# Mutating a minibinder against a Bacillota tail terminator

The binder covered a patch of the Bacillota tail terminator where largely hydrophobic strands meet loops bearing prolines and charged residues. All structures and binding outcomes here were predicted in silico, not measured.

Target: MITPVLLVDELRDFIEPIVQNYWLETNMGTSKPPQVITGYLPPKDPTKEDPDFPFVIVRLSDGTDEQDGATITVHIIVGAYSRDSQQGWKDVANVIQRIWTELFKRRTIGNKFRVEYPMKFEIPEDQPYPHWVGIMTTTWTVAHPVLEPALEGIDYE

Starting binder: DLDLDDDDDAFMVFIRLLIKNVNDDALEELARMDDEEGAYEYLMKIVSKDSSARIFLEAFNGEGIKIFFRVFREFYKEYLEEERR

In silico complex, binder last:
């Protein structure tokens, strides 16, 4: 049985190169690509000057094991910093749109995890200016190996 | 331990969002709770499902949420002492 932790790691590895081209503002007057984090949003180390924003968090939400395969829910959370009070939400929206587009193109990650419809995102209006956040909710399936051996072979030929 | 003056700290961003969007009576009740599971359920009830605060709640798992409530209680004690003045 493939564990949900493997999906989270594979998805992080998929997302990281996607976001490397997005140079987003920091609260220190610099720009950098979002850091890609698995798990949860940790407390900032007060002895370091590294900004928390921008980020992408890949977080396992839940999973079920069904007769036909496992279903896994993963949240992808995007945070950005922008002093542009009118357009700052776009930094979050653009990252979400890019990840969404690449997931639709690929559909299968790690040769085993398939993203399923629906895929949803939210960017609320009550943003904590100058910080901006949004969230994607993604659903994934893993085929049980007993019933689909030919499909597994096709995927890699 | 968090730097309460760091405006880019994600926990502090979340605390400031709560103060902006949640009434003081609800924040005071949250600060008095000793039960972290109950505090989380209470916070889920008082925060709008459409709000950015909900996204921060999704970003914190059980470890992160426990740390958040400790920081929130310390912050709110200072907030209450300023209100008494």
């Amino acid at each position: 049985m493939i564990t949900p932790v493997l999906l989270v790691d594979e998805l992080r590895d998929f997302i990281e190169p996607i976001v490397q081209n997005y140079w987003l503002e920091t609260n220190m007057g610099t720009s950098k690509p979002p850091q890609v984090i698995t798990g949860y949003l940790p407390p900032k180390d007060p002895t370091k000057e590294d900004p928390d924003f921008p980020f992408v968090i890949v977080r396992l939400s839940d999973g079920t094991d069904e007769q036909d395969g496992a279903t896994i829910t993963v949240h992808i959370i995007v945070g950005a910093y922008s002093r542009d009070s009118q357009q700052g939400w776009k930094d979050v929206a653009n990252v979400i749109q890019r990840i969404w587009t690449e997931l639709f193109k690929r559909r299968t990650i790690g040769n085993k995890f398939r993203v399923e419809y629906p895929m949803k995102f939210e960017i609320p209006e009550d943003q904590p200016y100058p910080h901006w956040v949004g969230i994607m909710t993604t659903t994934w399936t893993v085929a049980h190996p007993v019933l689909e051996p030919a499909l597994e072979g096709i995927d890699y030929e | 331990d968090l730097d309460l003056d760091d405006d880019d700290d994600a926990f502090m961003v979340f605390i400031r969002l709560l103060i902006k969007n949640v009434n003081d009576d609800a924040l005071e009740e949250l600060a008095r709770m000793d039960d972290e599971e109950g505090a989380y359920e209470y916070l889920m009830k008082i925060v709008s499902k459409d709000s950015s605060a909900r996204i921060f709640l999704e970003a914190f798992n059980g470890e992160g949420i426990k740390i958040f409530f400790r920081v929130f209680r310390e912050f709110y004690k200072e907030y209450l002492e300023e209100e008494r003045r």

Each candidate was compared with the parent sequence, the best design up to that point. Mutations always refer to the binder.

## D7->Y/F11->W/V13->F/K49->N

Loop residues D7 and K49 respectively hydrogen-bonded to target N27 and grazed E122. In helix 1, F11 touched target P43, and V13 touched P128 and H131. The model expected binding to fall. The new rings reached target P46 and F53, but the pose shifted and salt bridges to K44 broke, possibly to accommodate their bulk. The parent sequence stayed.

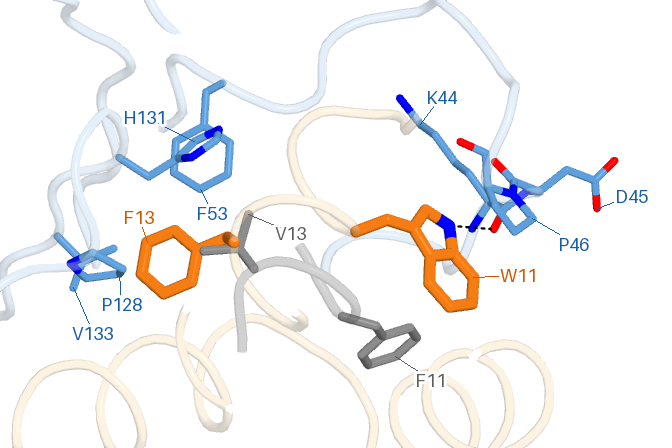
V13->F/F11->W near target P46, F53 and P128, with old side chains gray, new ones orange and target residues blue. The close-ups each come from a single predicted structure, whose polar contacts are dashed; only those that persist from model to model count as bonds in the text.

## D8->G/D9->S/S52->A/N61->S

Binder D8 bonded to target K44, D52, F53 and H131, while D9 sat near the like-charged D52. Binder S52, in helix 4, hydrogen-bonded to target D126, and N61 grazed Y40. This candidate was predicted to gain affinity and became the parent sequence. G8 bonded backbone to backbone with target D52, S9 met P46, A52 met P124 and D126, and S61 met Y40. Less charge repulsion may have helped, though no mutation was isolated.

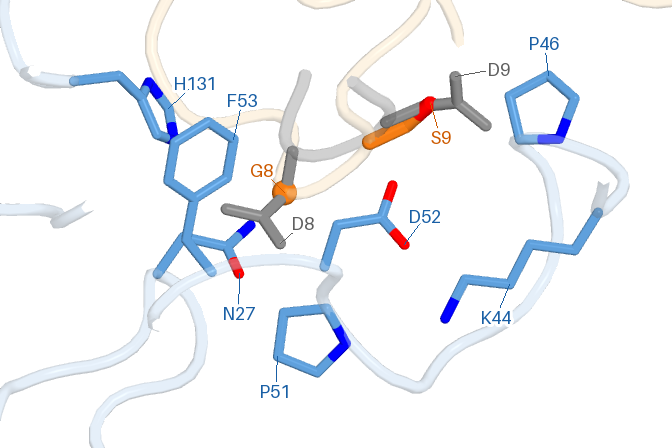
D8->G/D9->S near target K44, P46 and D52.

## G8->Y

Binder G8 held the backbone bond to target D52. Tyrosine here shifted predicted binding very unfavorably and was dropped. No reliable pose emerged; perhaps the loop needed glycine's small size or flexibility.

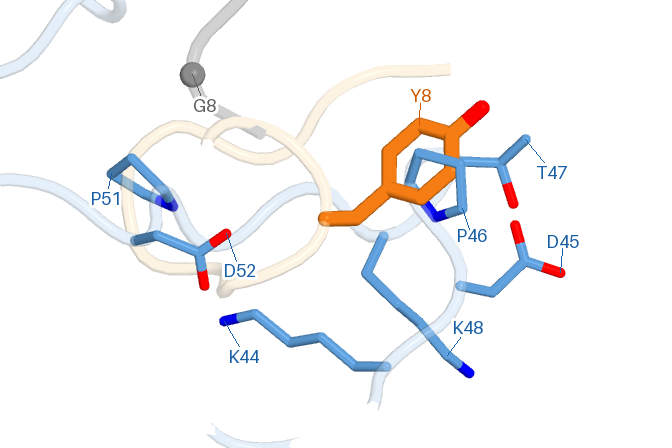
G8->Y overlaid on the earlier pose, near target P46, P51 and D52.

## D5->I/L17->Y/A59->M/S61->G

Binder D5 grazed target R83, P130 and H131, L17 touched P128, A59 held L41 by packing and a backbone bond, and S61 touched Y40. These mutations probably left the binder binding less tightly and were discarded. M59 reached target P51, F53 and F55 in a shifted pose. Losing the backbone bonds to target L41 and D52 may have outweighed that packing.

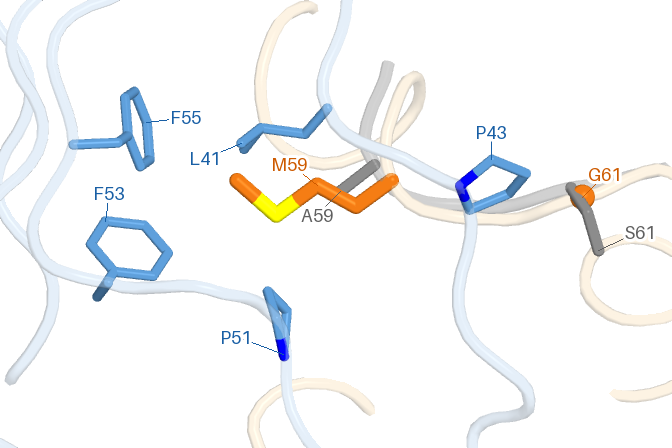
A59->M/S61->G near target L41, F53 and F55, with the old binder overlaid on the new pose.

## R16->Q/N21->H/E58->M

In helix 1, R16 hydrogen-bonded to target Y129 and H131, and N21 to D126. E58, in helix 4, paired with target R59 and H75. As modelled, the candidate seemed a weaker binder and was set aside. M58 packed against target H75 and I135, but all three side chains lost their polar bonds, a plausible cost.

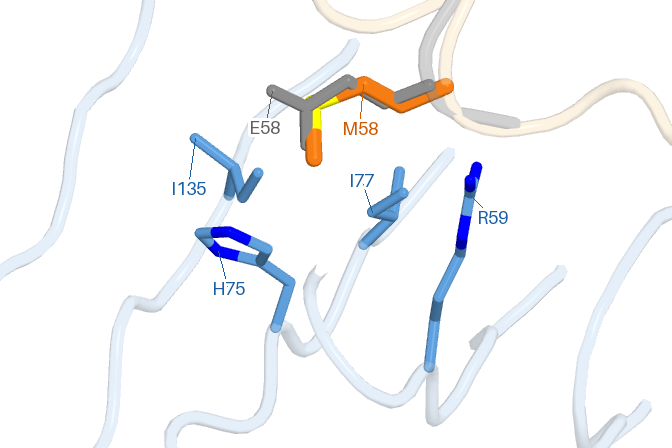
E58->M beside target R59, H75 and I135.

## D7->P/R16->M/D50->A/S51->V

Binder D7 grazed target N27 and H131, and R16 bonded to Y129 and H131. Binder D50 lay near the like-charged target E122, and S51 brushed P124. The model expected binding to fall sharply, so the parent sequence stayed. P7 met target H131 and V51 met E122 and P124, but M16 lost steady contact, perhaps contributing to the drop.

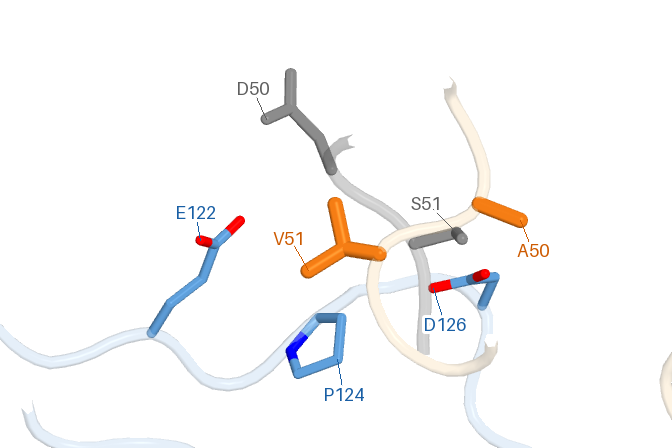
S51->V/D50->A near target E122, P124 and D126.

## A52->F

Binder A52 rested against target P124 and D126. The candidate was predicted to lose much affinity and was rejected. F52 reached target Q127, P128, H131, W132 and V133, while binder V13 lost P128. The ring likely crowded out neighboring packing.

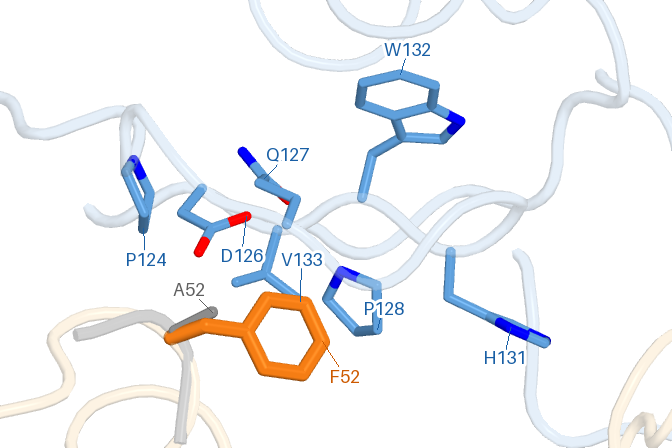
A52->F among target P124, P128, H131 and V133.

## R16->M/L17->Y/E63->R

Binder R16 bonded to target Y129 and H131, L17 touched P128, and E63, in helix 5, touched P43. Together the mutations shifted predicted binding far downward and were dropped. Without a trustworthy pose, contacts could not explain why.

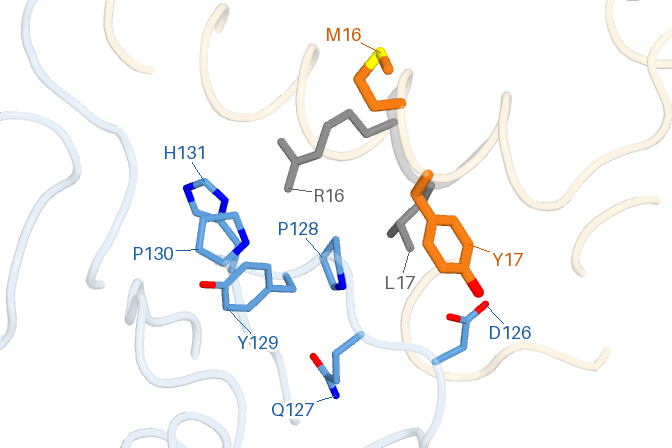
L17->Y/R16->M overlaid on the earlier pose, near target P128, Y129 and H131.

## S9->D/R16->K/L17->I/A59->S

Binder S9 touched target P46, R16 bonded to Y129 and H131, L17 touched P128, and A59 held L41. This set probably left binding much weaker and was not kept. I17 retained target P128, but D9 put negative charge back beside D52, K16 lost steady contact, and S59 kept only the backbone bond to L41. Any of these might have contributed.

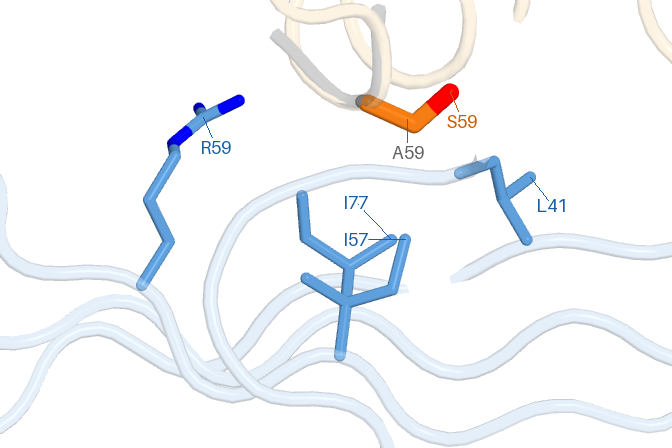
A59->S near target L41, I57 and I77.

## D5->Y

Binder D5, in the N-terminal loop, only skimmed target R83, P130 and H131. The modelled candidate appeared a stronger binder and became the parent sequence. Y5 packed against target P46 and T47, and binder D6 gained bonds to N27 and the P46 backbone. Aromatic packing against proline plausibly anchored the loop.

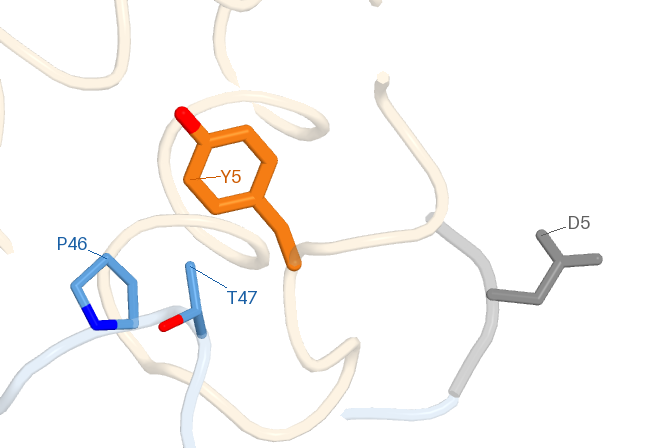
D5->Y beside target P46 and T47, with the old binder overlaid on the new pose.

## N21->M/A52->P/A53->N/E58->D

Binder N21 and the A52 backbone bonded to target D126, which A53 grazed, while E58 bonded to R59 and H75. The model expected a steep fall in binding, and the parent sequence stood. Those bonds disappeared, and binder I55 lost target P124 and V133. Proline cannot donate a backbone hydrogen bond and may have unseated helix 4.

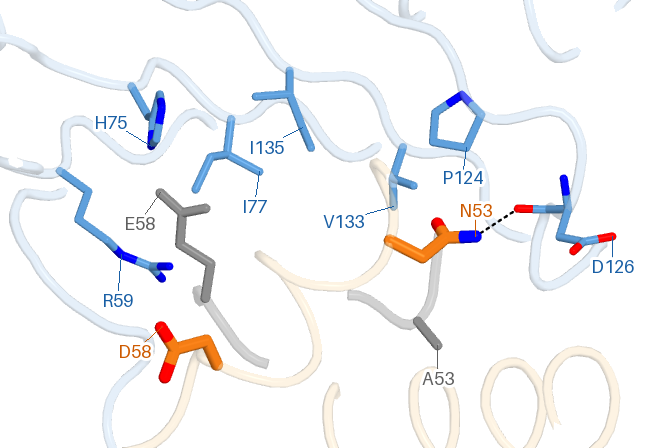
E58->D/A53->N near target R59, H75 and P124.

## L17->Y/E58->L/E63->V

Binder L17 touched target P128, E58 bonded to R59 and H75, and E63 touched P43. The candidate was predicted to keep about the same affinity and was not adopted. Y17 added target Q127, L58 lost H75, and V63 lost contact. Gains may have offset losses, but the H75 bond seemed dispensable.

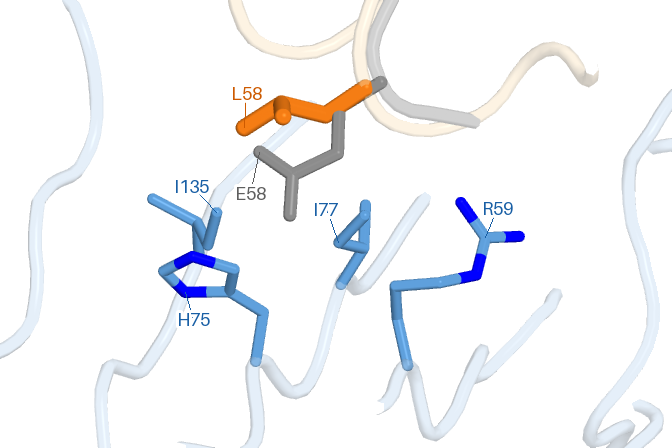
E58->L beside target R59, H75 and I135.

## A59->G

Binder A59, in helix 4, packed against target L41 and bonded to its backbone. Glycine shifted predicted binding strongly for the worse and was rejected. Both interactions vanished, suggesting that a side chain helped seat the helix here.

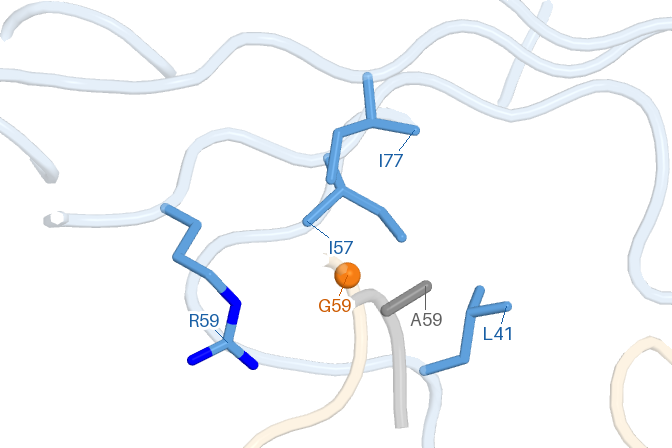
A59->G near target L41, R59 and I77.

## A52->V

Binder A52 touched target P124 and bonded through its backbone to D126. Valine probably left the binder holding far less tightly and was discarded. It reached target Q127, P128 and V133 but lost D126, while binder F56 lost P128. Even modest extra bulk apparently fitted poorly.

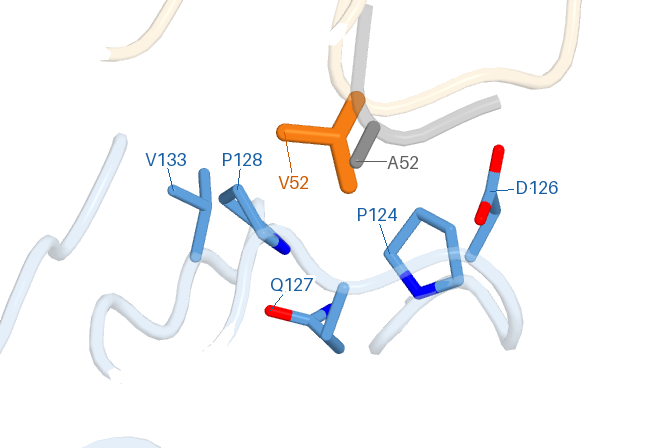
A52->V among target P124, D126, P128 and V133.

## F56->Y/A59->L/I67->Q

Binder F56 lay against target F53, P128 and V133, A59 held L41, and I67 touched P43. In the modelled complex, this candidate seemed a stronger binder and became the parent sequence. Y56 kept the same partners and Q67 made only glancing contact. L59 added target F55 and I77 and, unlike the earlier methionine, preserved the L41 backbone bond. Better hydrophobic filling was a plausible reason, though not isolated.

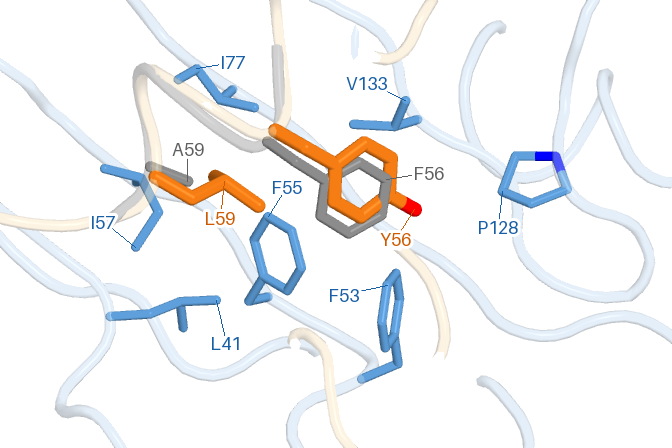
A59->L/F56->Y against target L41, F53, F55 and I77.

## G8->D

Binder G8 still bonded to the backbone of target D52. The model expected binding to drop greatly, and glycine stayed. D8 met target N27 and H131 instead, while binder Y5 and D6 lost contacts along the P46 loop. Glycine likely allowed the two loops to fit closely.

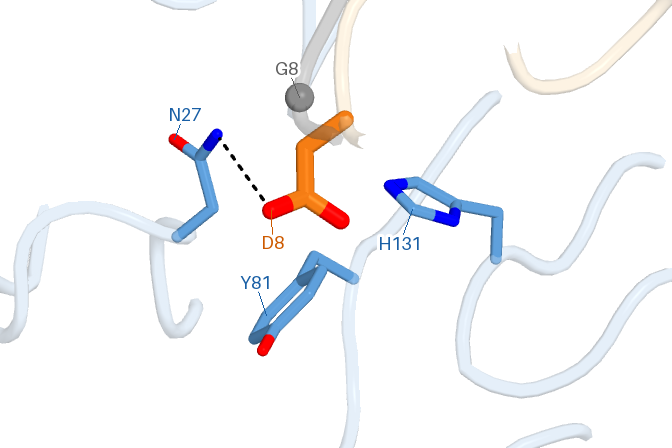
G8->D near target N27, Y81 and H131.

## G8->D/L17->F/A52->V

Binder G8 bonded to target D52, L17 touched D126 and P128, and A52 held P124 and D126. The candidate was predicted to lose a great deal of affinity and was dropped. The pose shifted, D8 had no steady partner, and F17 and V52 lost target D126. G8->D and A52->V, each unfavorable alone, likely explained this.

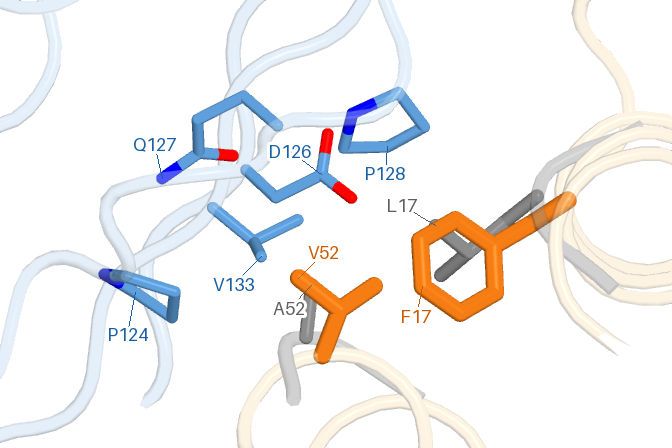
A52->V/L17->F near target P124, D126 and P128.

## G8->D/A52->V/R84->G

Binder G8 and A52 held target D52 and D126 respectively, while R84, in helix 5, had no steady partner. Predicted binding shifted very unfavorably, and the parent sequence stayed. The pose moved and binder Y5 lost target P46 and T47. G84 made no lasting contact, again pointing to the other two mutations.

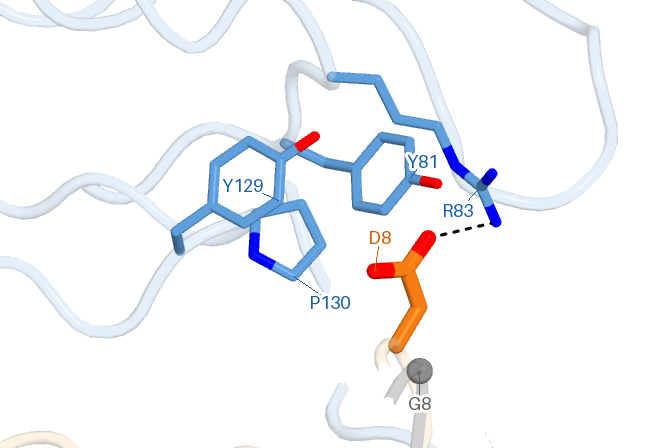
G8->D near target Y81, R83 and P130, with the old binder overlaid on the new pose.

## The resulting design

The best design carried D5->Y/D8->G/D9->S/S52->A/F56->Y/A59->L/N61->S/I67->Q. It was predicted to bind far better than the starting binder, with a confidently modelled interface.

Final binder: DLDLYDDGSAFMVFIRLLIKNVNDDALEELARMDDEEGAYEYLMKIVSKDSAARIYLELFSGEGIKQFFRVFREFYKEYLEEERR

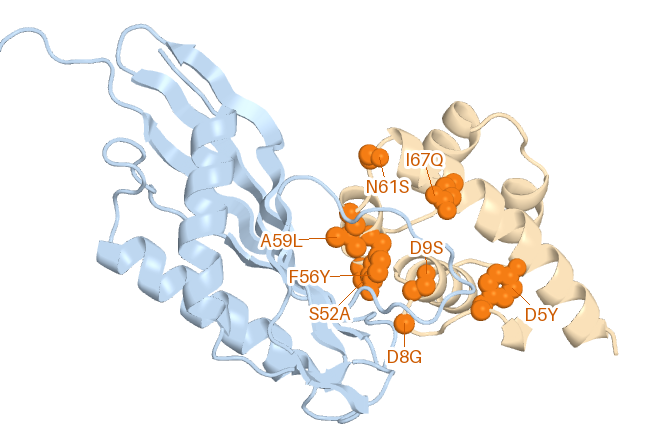
The final complex, with the target pale blue, the binder pale orange and mutated side chains as orange spheres.

## What this target wants from a binder

In the binder's N-terminal loop, the predictions favored tyrosine at 5 against target P46 and T47, and glycine at 8 for the backbone bond to target D52. Neutral serine at 9 accompanied a gain.

In helix 4, they favored small alanine at 52 beside target P124 and D126. Binder I55 and an aromatic residue at 56 covered the hydrophobic surface around target V133. Position 59 fared best with leucine, which reached target F55 and I77 while keeping the L41 backbone bond. In helix 1, V13 and L17 covered target P128, and N21 bonded to D126.

The predictions disfavored tyrosine or aspartate at binder position 8, phenylalanine or valine at 52, and glycine at 59. Every candidate replacing binder R16 also fared worse, though always alongside other mutations. Extra contacts were generally not favored when they displaced backbone bonds or neighboring packing.